Mutations in a minibinder against a Clostridium multicopper oxidase domain-containing protein

An isoleucine on a loop of the target, a multicopper oxidase domain-containing protein from Clostridium, stands out in the binding site. The starting 86-residue minibinder surrounds it with a strand, a loop and a helix. All structures and outcomes here are computed, with no affinity measurements to support them.

Target sequence: MTKVTYNLTFKMPHFNFFTMNGKCYPSTDPLEVCYGDTVKVRFCNIQIHHHPIHLHGHQFKVVGADGFPIRKETQIYKNTILVASEETWAIEFIAKNPGIWPMHCHMPHHVTNNAAPGVGGMFTTVNYIDK

Starting binder sequence: SKEGVIVFFSPYLTENSKRMMRLLLSDDIVRETSRKGLRSLAEEVRRKRKEAKSEEEKERLRQLERNFRVFKKAFRDAGFDFGISI

Predicted starting complex, target first:
């Protein structure tokens, strides 16, 4: 069910630029999924920063790199994918664990809003919804 | 199956970043999702301009306004103007 596209921009040293698809948490769009969905997400990093993206509650397969499919036999399962500067990566997971699950950059200062208290920045959630 | 794209745009484009942005935005799905994201951000800014009262809320609004300006400029520098303003 869920297709999610994010634009994320970075500028050192300003924390406000840690965004997904131009928005920082809590304004980021959640990934809305239904139980049983096969969910594919393509990360596109146009920044100079590298971003380890972590998904809670699920394992995902790494299915593409820089626009090229990875052969099924060589796909690996992970819960964190490093999206280096100027790379694209595609992941795929099956929505079989109902809940609200964080998906975020694992660099702590990338999940803030200009050092304001609380979670911000490159953080979103996977939300299970009814069909 | 469901598919989505998450793009980490740079607010300060090198020539390589600009080239990559143009390539990605040539994909209709990436472009339309980016347009919707910018529109959604603009709508949130407008709502918060009406609602923000505390200093914390006002600082959050200023952050959103900066993000909008940076995001819009990055698209424009890559040759894409979606016609969205705040």
């Amino acid at each position: 069910m869920t297709k999610v596209t994010y634009n994320l921009t970075f500028k050192m040293p300003h924390f406000n630029f840690f965004t997904m698809n131009g928005k920082c948490y809590p304004s980021t769009d959640p990934l809305e999924v239904c139980y049983g969905d096969t969910v594919k997400v393509r990360f596109c990093n146009i920044q100079i920063h590298h971003h380890p993206i972590h998904l809670h509650g699920h394992q995902f397969k790494v299915v593409g790199a820089d626009g090229f499919p990875i052969r099924k036999e060589t796909q690996i399962y992970k819960n964190t994918i490093l999206v280096a500067s100027e790379e694209t990566w595609a992941i795929e997971f099956i929505a079989k664990n109902p809940g609200i699950w964080p998906m975020h950059c694992h660099m702590p200062h990338h999940v803030t809003n200009n050092a304001a208290p609380g979670v911000g920045g490159m953080f979103t959630t996977v939300n299970y919804i009814d069909k | 199956s469901k598919e989505g794209v998450i793009v980490f745009f740079s607010p300060y484009l090198t020539e390589n970043s600009k080239r990559m942005m143009r390539l990605l935005l040539s994909d209709d799905i990436v472009r339309e999702t980016s347009r919707k994201g910018l529109r959604s951000l603009a709508e949130e800014v407008r709502r918060k301009r009406k609602e923000a009262k505390s200093e914390e809320e006002k600082e959050r609004l200023r952050q959103l306004e900066r993000n909008f300006r940076v995001f819009k400029k990055a698209f424009r520098d890559a040759g894409f103007d979606f016609g969205i303003s705040i």

That isoleucine is target Ile46. Mutations are in the binder, and each design is compared with the parent sequence, the best so far.

Design 1. Phe8Tyr and Phe9Glu alter a strand residue nestled against target Phe43, His51, Ile53 and Met122 and a loop residue resting on target Ile46. The modelled interaction gets much weaker, and no reliable pose emerges. A hydroxyl or a charge may suit these largely nonpolar surroundings poorly.

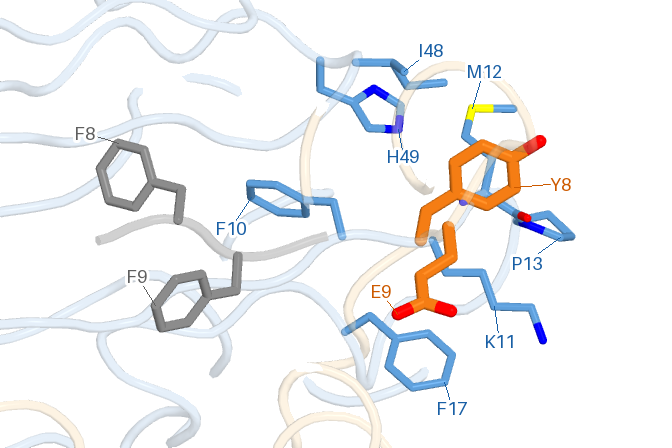
Phe8Tyr and Phe9Glu, overlaid on the parent pose near target Phe17, Ile48 and His49, with old side chains gray, new ones orange and target residues blue. Only one of the repeated predictions is pictured each time, with dashes for its possible hydrogen bonds; the discussion ignores those that don't recur across predictions.

Design 2. Val5Thr changes a strand residue that grazes target Asn21, Arg42 and Cys44, while Asn67Gln lengthens a third-helix residue hydrogen-bonded to the backbone of target Asn16. The predicted effect is strongly negative. With no dependable pose, the cause remains open.

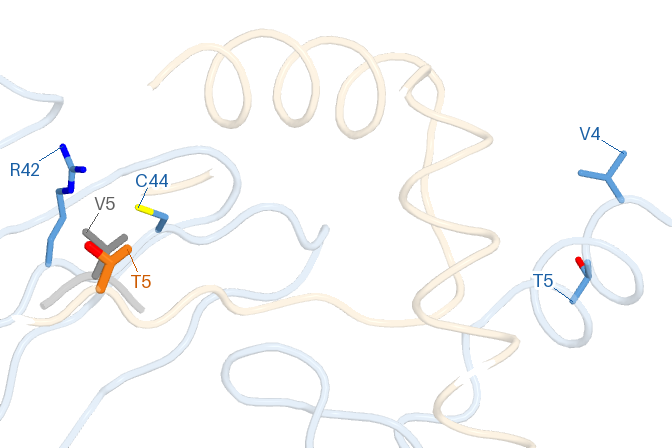
Val5Thr beside target Arg42 and Cys44.

Design 3. Gln63Asn shortens a third-helix side chain lying against target Asn16 and Asn113. The modelled interface deteriorates, and the binder's placement becomes uncertain. The shorter amide may fail to reach these loops.

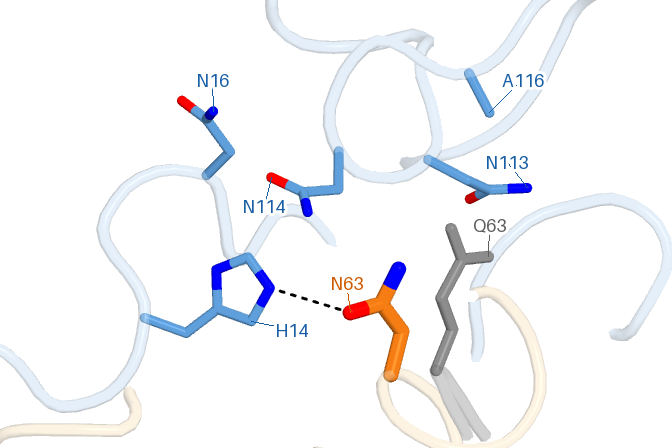
Gln63Asn with target His14, Asn16 and Asn113.

Design 4. Phe9Pro replaces the loop residue that touches target Ile46 and hydrogen-bonds through its backbone to target Gln47. It comes with Asn67Gln, at the contact with target Asn16. The modelled interaction weakens sharply, leaving no trustworthy pose. Proline may distort the loop, though Asn67Gln could also be responsible.

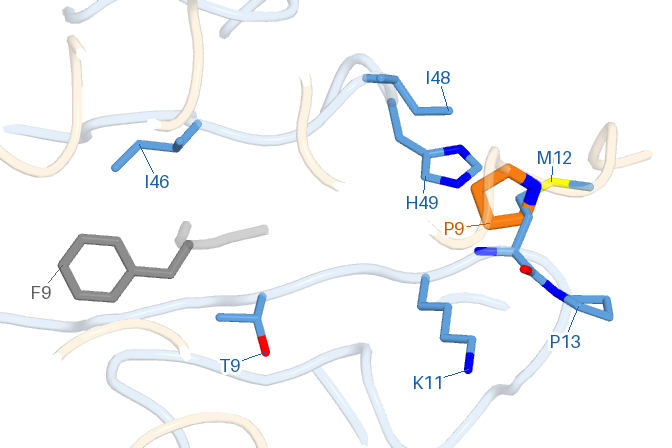
Phe9Pro, overlaid on the parent pose near target Ile46, Ile48 and His49.

Design 5. Val7Leu enlarges a strand residue that contacts target Asn21, Cys44 and Ile46, and Asp27Glu extends a loop residue with no stable target contact. The modelled interface improves greatly, and both mutations enter the parent sequence. Leu7 stays against target Cys44, gives up Ile46 and adds a backbone-to-backbone hydrogen bond with Asn21. Binder Glu27 forms a salt bridge with target Arg42. Either change could supply the gain.

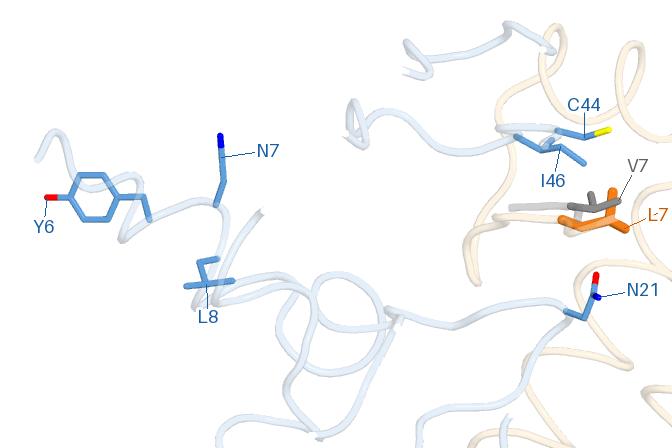
Val7Leu among target Asn21, Cys44 and Ile46.

Design 6. Leu7Ala trims the strand residue at target Asn21 and Cys44, and Met21Pro replaces a first-helix contact with target Ile46. The predicted effect is heavily negative, with no credible pose. Alanine offers less nonpolar surface and proline tends to break helices, so both are plausible causes.

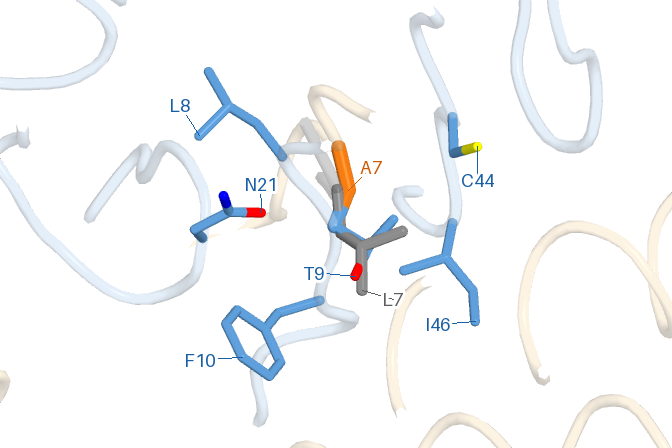
Leu7Ala with target Asn21, Cys44 and Ile46.

Design 7. Gly37Tyr adds a ring in the second helix, where glycine only brushes target Lys23. The modelled interaction gets weaker. Tyr37 settles against target Gly22, but the binder shifts, and its Ser40 and Glu44 lose hydrogen bonds to target Lys23 and Ser27. The ring probably needs more room than the parent pose allows.

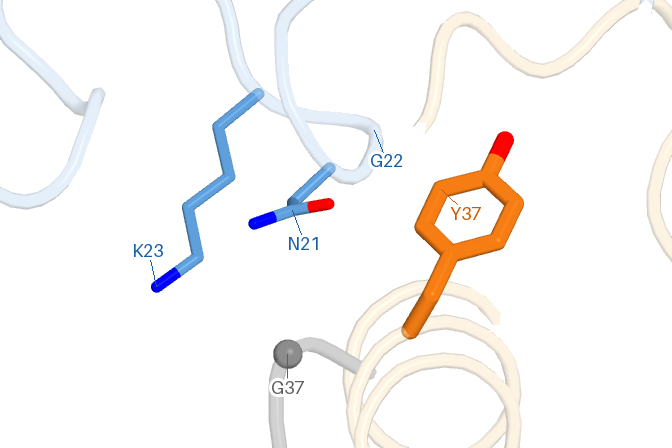
Gly37Tyr beside target Asn21, Gly22 and Lys23.

Design 8. Gly4Phe adds a side chain where the strand bonds to target Lys40 and Arg42 through backbone alone. Met21Leu alters the first-helix contact with target Ile46. Here the modelled interface improves, and both mutations are kept. Phe4 preserves the backbone bonds and covers target Leu31, Val33, Val39 and Val41, while Leu21 still meets Ile46. Burying that hydrophobic patch is the likelier explanation, although neither mutation is tested alone.

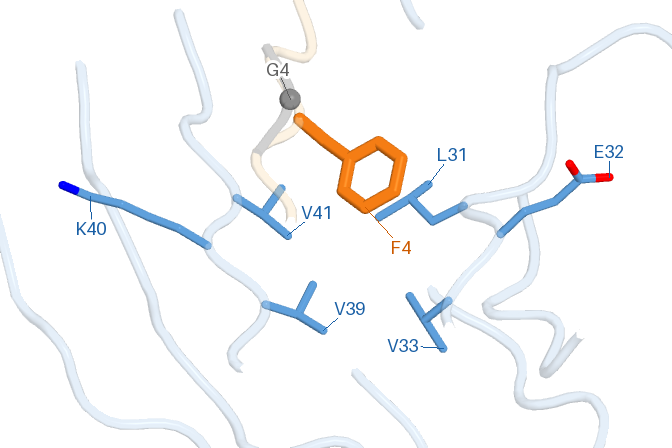
Gly4Phe against target Leu31, Val33, Val39 and Val41.

Design 9. Leu13Val shortens a loop residue at the fringe of target Ile46, and Leu21Gln makes a helix contact with that same isoleucine polar. The modelled interaction is far weaker, and no pose is reliable. Loss of hydrophobic cover around Ile46 is a possible reason.

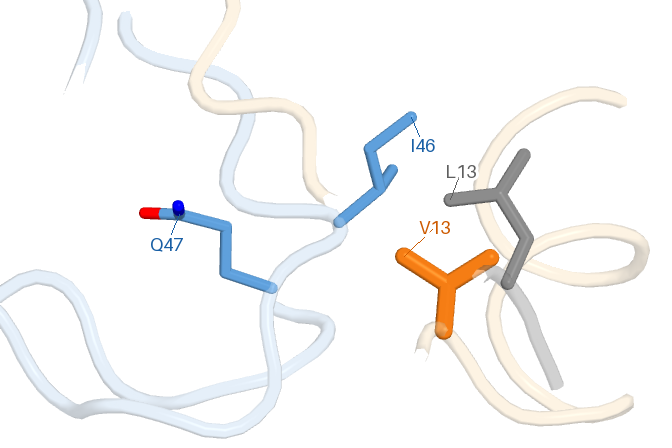
Leu13Val near target Ile46 and Gln47.

Design 10. Glu27Asp restores the original loop residue in place of the glutamate paired with target Arg42. The predicted effect is negative. Asp27 also forms the salt bridge, while binder Tyr12 gains target Phe15 and binder Gln63 loses target Cys24 and Asn113. The longer glutamate may reach the arginine with less strain, but the bridge's presence alone does not explain the difference.

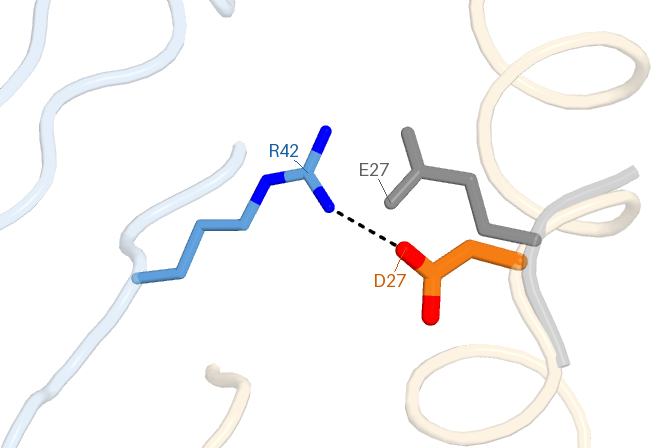
Glu27Asp opposite target Arg42.

Design 11. Phe4Arg puts a charge in place of the strand's ring on target Leu31, Val33, Val39 and Val41, and Pro11Gly removes a loop contact with target Phe17. The modelled interface deteriorates. Arg4 keeps the backbone pairing and bonds to the backbone of target Glu32, but touches only Val41 of the patch. Gly11 scarcely reaches the target, and binder Lys2 loses backbone bonds. Reduced burial and a looser loop may both contribute.

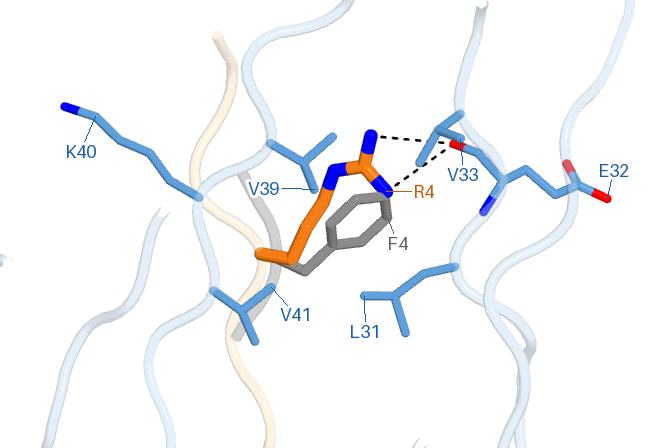
Phe4Arg with target Leu31, Glu32, Val33 and Val41.

Design 12. Pro11Leu alone replaces the loop proline resting on target Phe17. The modelled interaction becomes much weaker, with no convincing pose. Since leucine is also nonpolar, proline's compact shape or its restraint of the backbone probably matters.

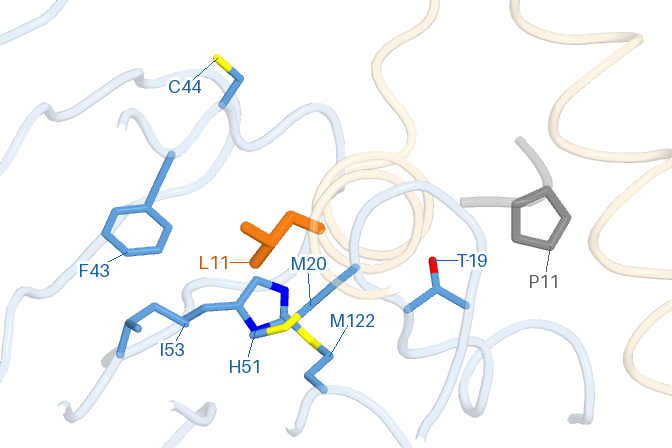
Pro11Leu, overlaid on the parent pose near target Met20, Phe43 and His51.

Design 13. Ser17Gln lengthens a first-helix residue hydrogen-bonded to target Glu86. The predicted effect is positive, and the mutation is carried forward. Gln17 retains the bond and now lies against target Ile46 and Glu86. Nearby, binder Phe9 moves from target Ile46 to Phe17 and Gly22, and binder Ser10 bonds to target Gln47. Glutamine seems to suit this mixed surface, offering both a carbon stem and a polar tip.

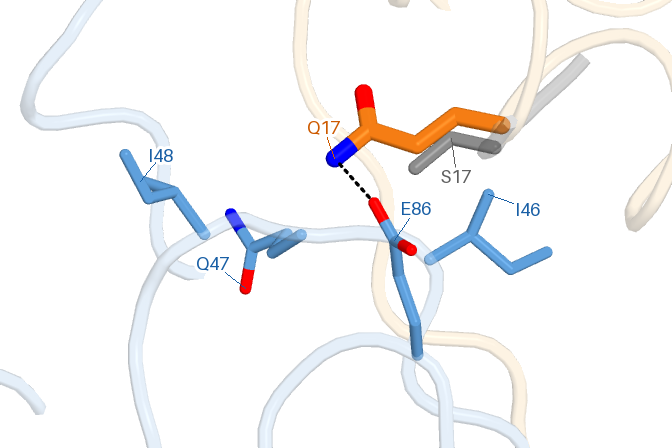
Ser17Gln among target Ile46, Gln47 and Glu86.

Design 14. Phe4Met swaps the strand's ring on the target Leu31–Val41 patch for a flexible chain, and Asn67Val changes a third-helix residue now touching target Phe17. The modelled interface deteriorates severely. The binder shifts, Met4 has no lasting contact, and Val67 lands on target Ile46, which binder Gln17 leaves. Either mutation may have unsettled the original arrangement.

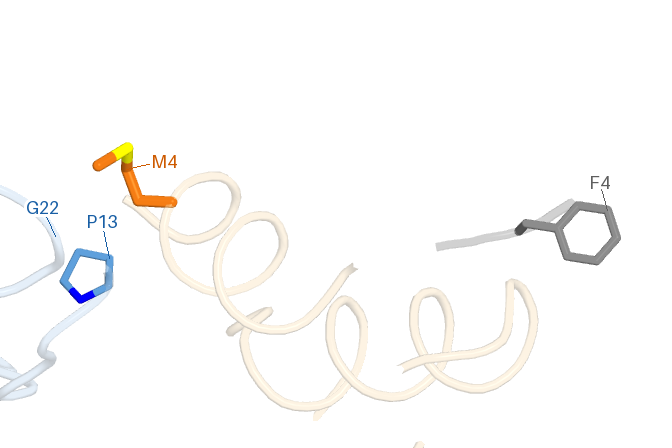
Phe4Met, with the old binder overlaid on the new pose, near target Pro13 and Gly22.

Design 15. Ser10Arg enlarges the loop residue hydrogen-bonded to target Gln47, and Leu21Gln again alters the helix contact with target Ile46. A large weakening of the modelled interaction follows, and the pose is unresolved. Sharing Leu21Gln with design 9 makes that mutation suspect, though arginine could also crowd the loop.

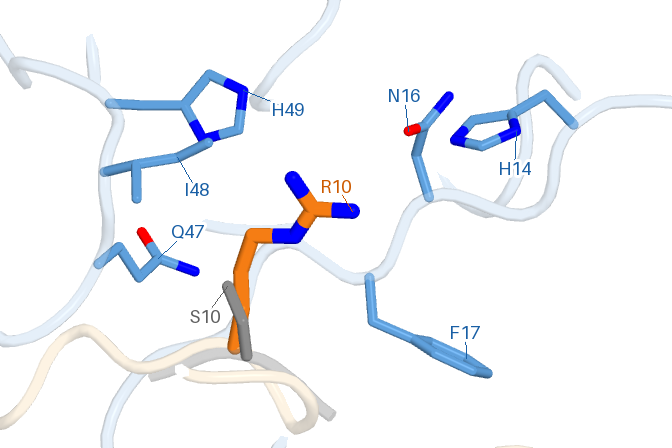
Ser10Arg near target Phe17, Gln47 and Ile48.

Design 16. Tyr12Val shrinks a loop residue that skims target Pro13 and His14, and Asn16Arg replaces a first-helix residue now only marginally touching target Glu86. The modelled interaction gets stronger, and both mutations are retained. Val12 makes no persistent contact, whereas Arg16 lies along target Glu86 and forms a salt bridge with it. The charge pair is the probable benefit, but its share is not isolated.

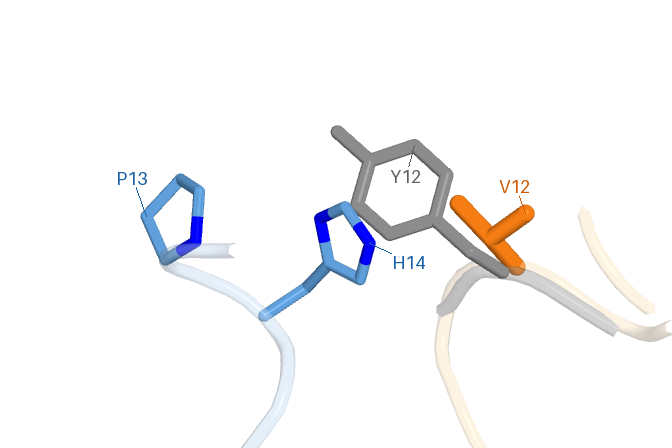
Tyr12Val beside target Pro13 and His14.

Design 16 is the best overall, with a confidently modelled interface and a large predicted gain over the start. It carries Gly4Phe, Val7Leu, Tyr12Val, Asn16Arg, Ser17Gln, Met21Leu and Asp27Glu.

Final binder sequence: SKEFVILFFSPVLTERQKRMLRLLLSEDIVRETSRKGLRSLAEEVRRKRKEAKSEEEKERLRQLERNFRVFKKAFRDAGFDFGISI

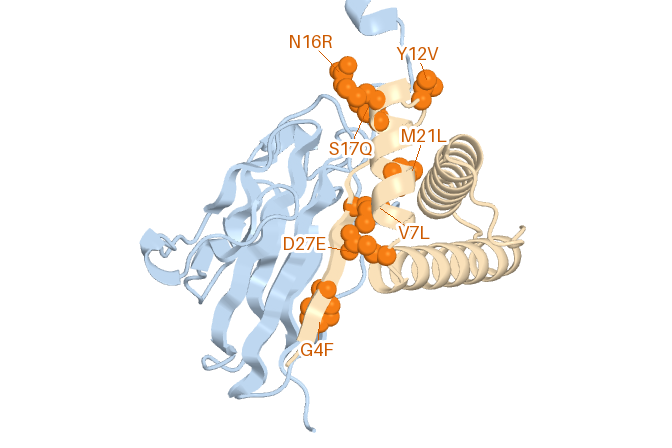
The final complex, with the target pale blue, the binder pale orange and side chains that differ from the start as orange spheres.

The predictions favor a binder strand that pairs with the target backbone from Thr38 to Ile46 and presents hydrophobic side chains. These are Phe4 on the target's leucine and valine patch, Ile6 on target Val41 and Phe43, Leu7 on target Cys44, and Phe8 against target Phe43, His51 and Ile53. They also favor nonpolar cover of target Ile46 by binder Met20, Leu21 and Leu24, and of target Phe17 by binder Phe9 and Pro11.

At the polar edges, the predictions prefer long side chains: binder Glu27 facing target Arg42, Gln17 and Arg16 facing target Glu86, and Gln63 reaching target Asn113. Single mutations argue against shortening binder positions 27 or 63, adding tyrosine at 37, or replacing Pro11 with leucine. Paired mutations, less conclusively, argue against polar groups or proline at the hydrophobic contacts and against changing binder Phe4 or Asn67.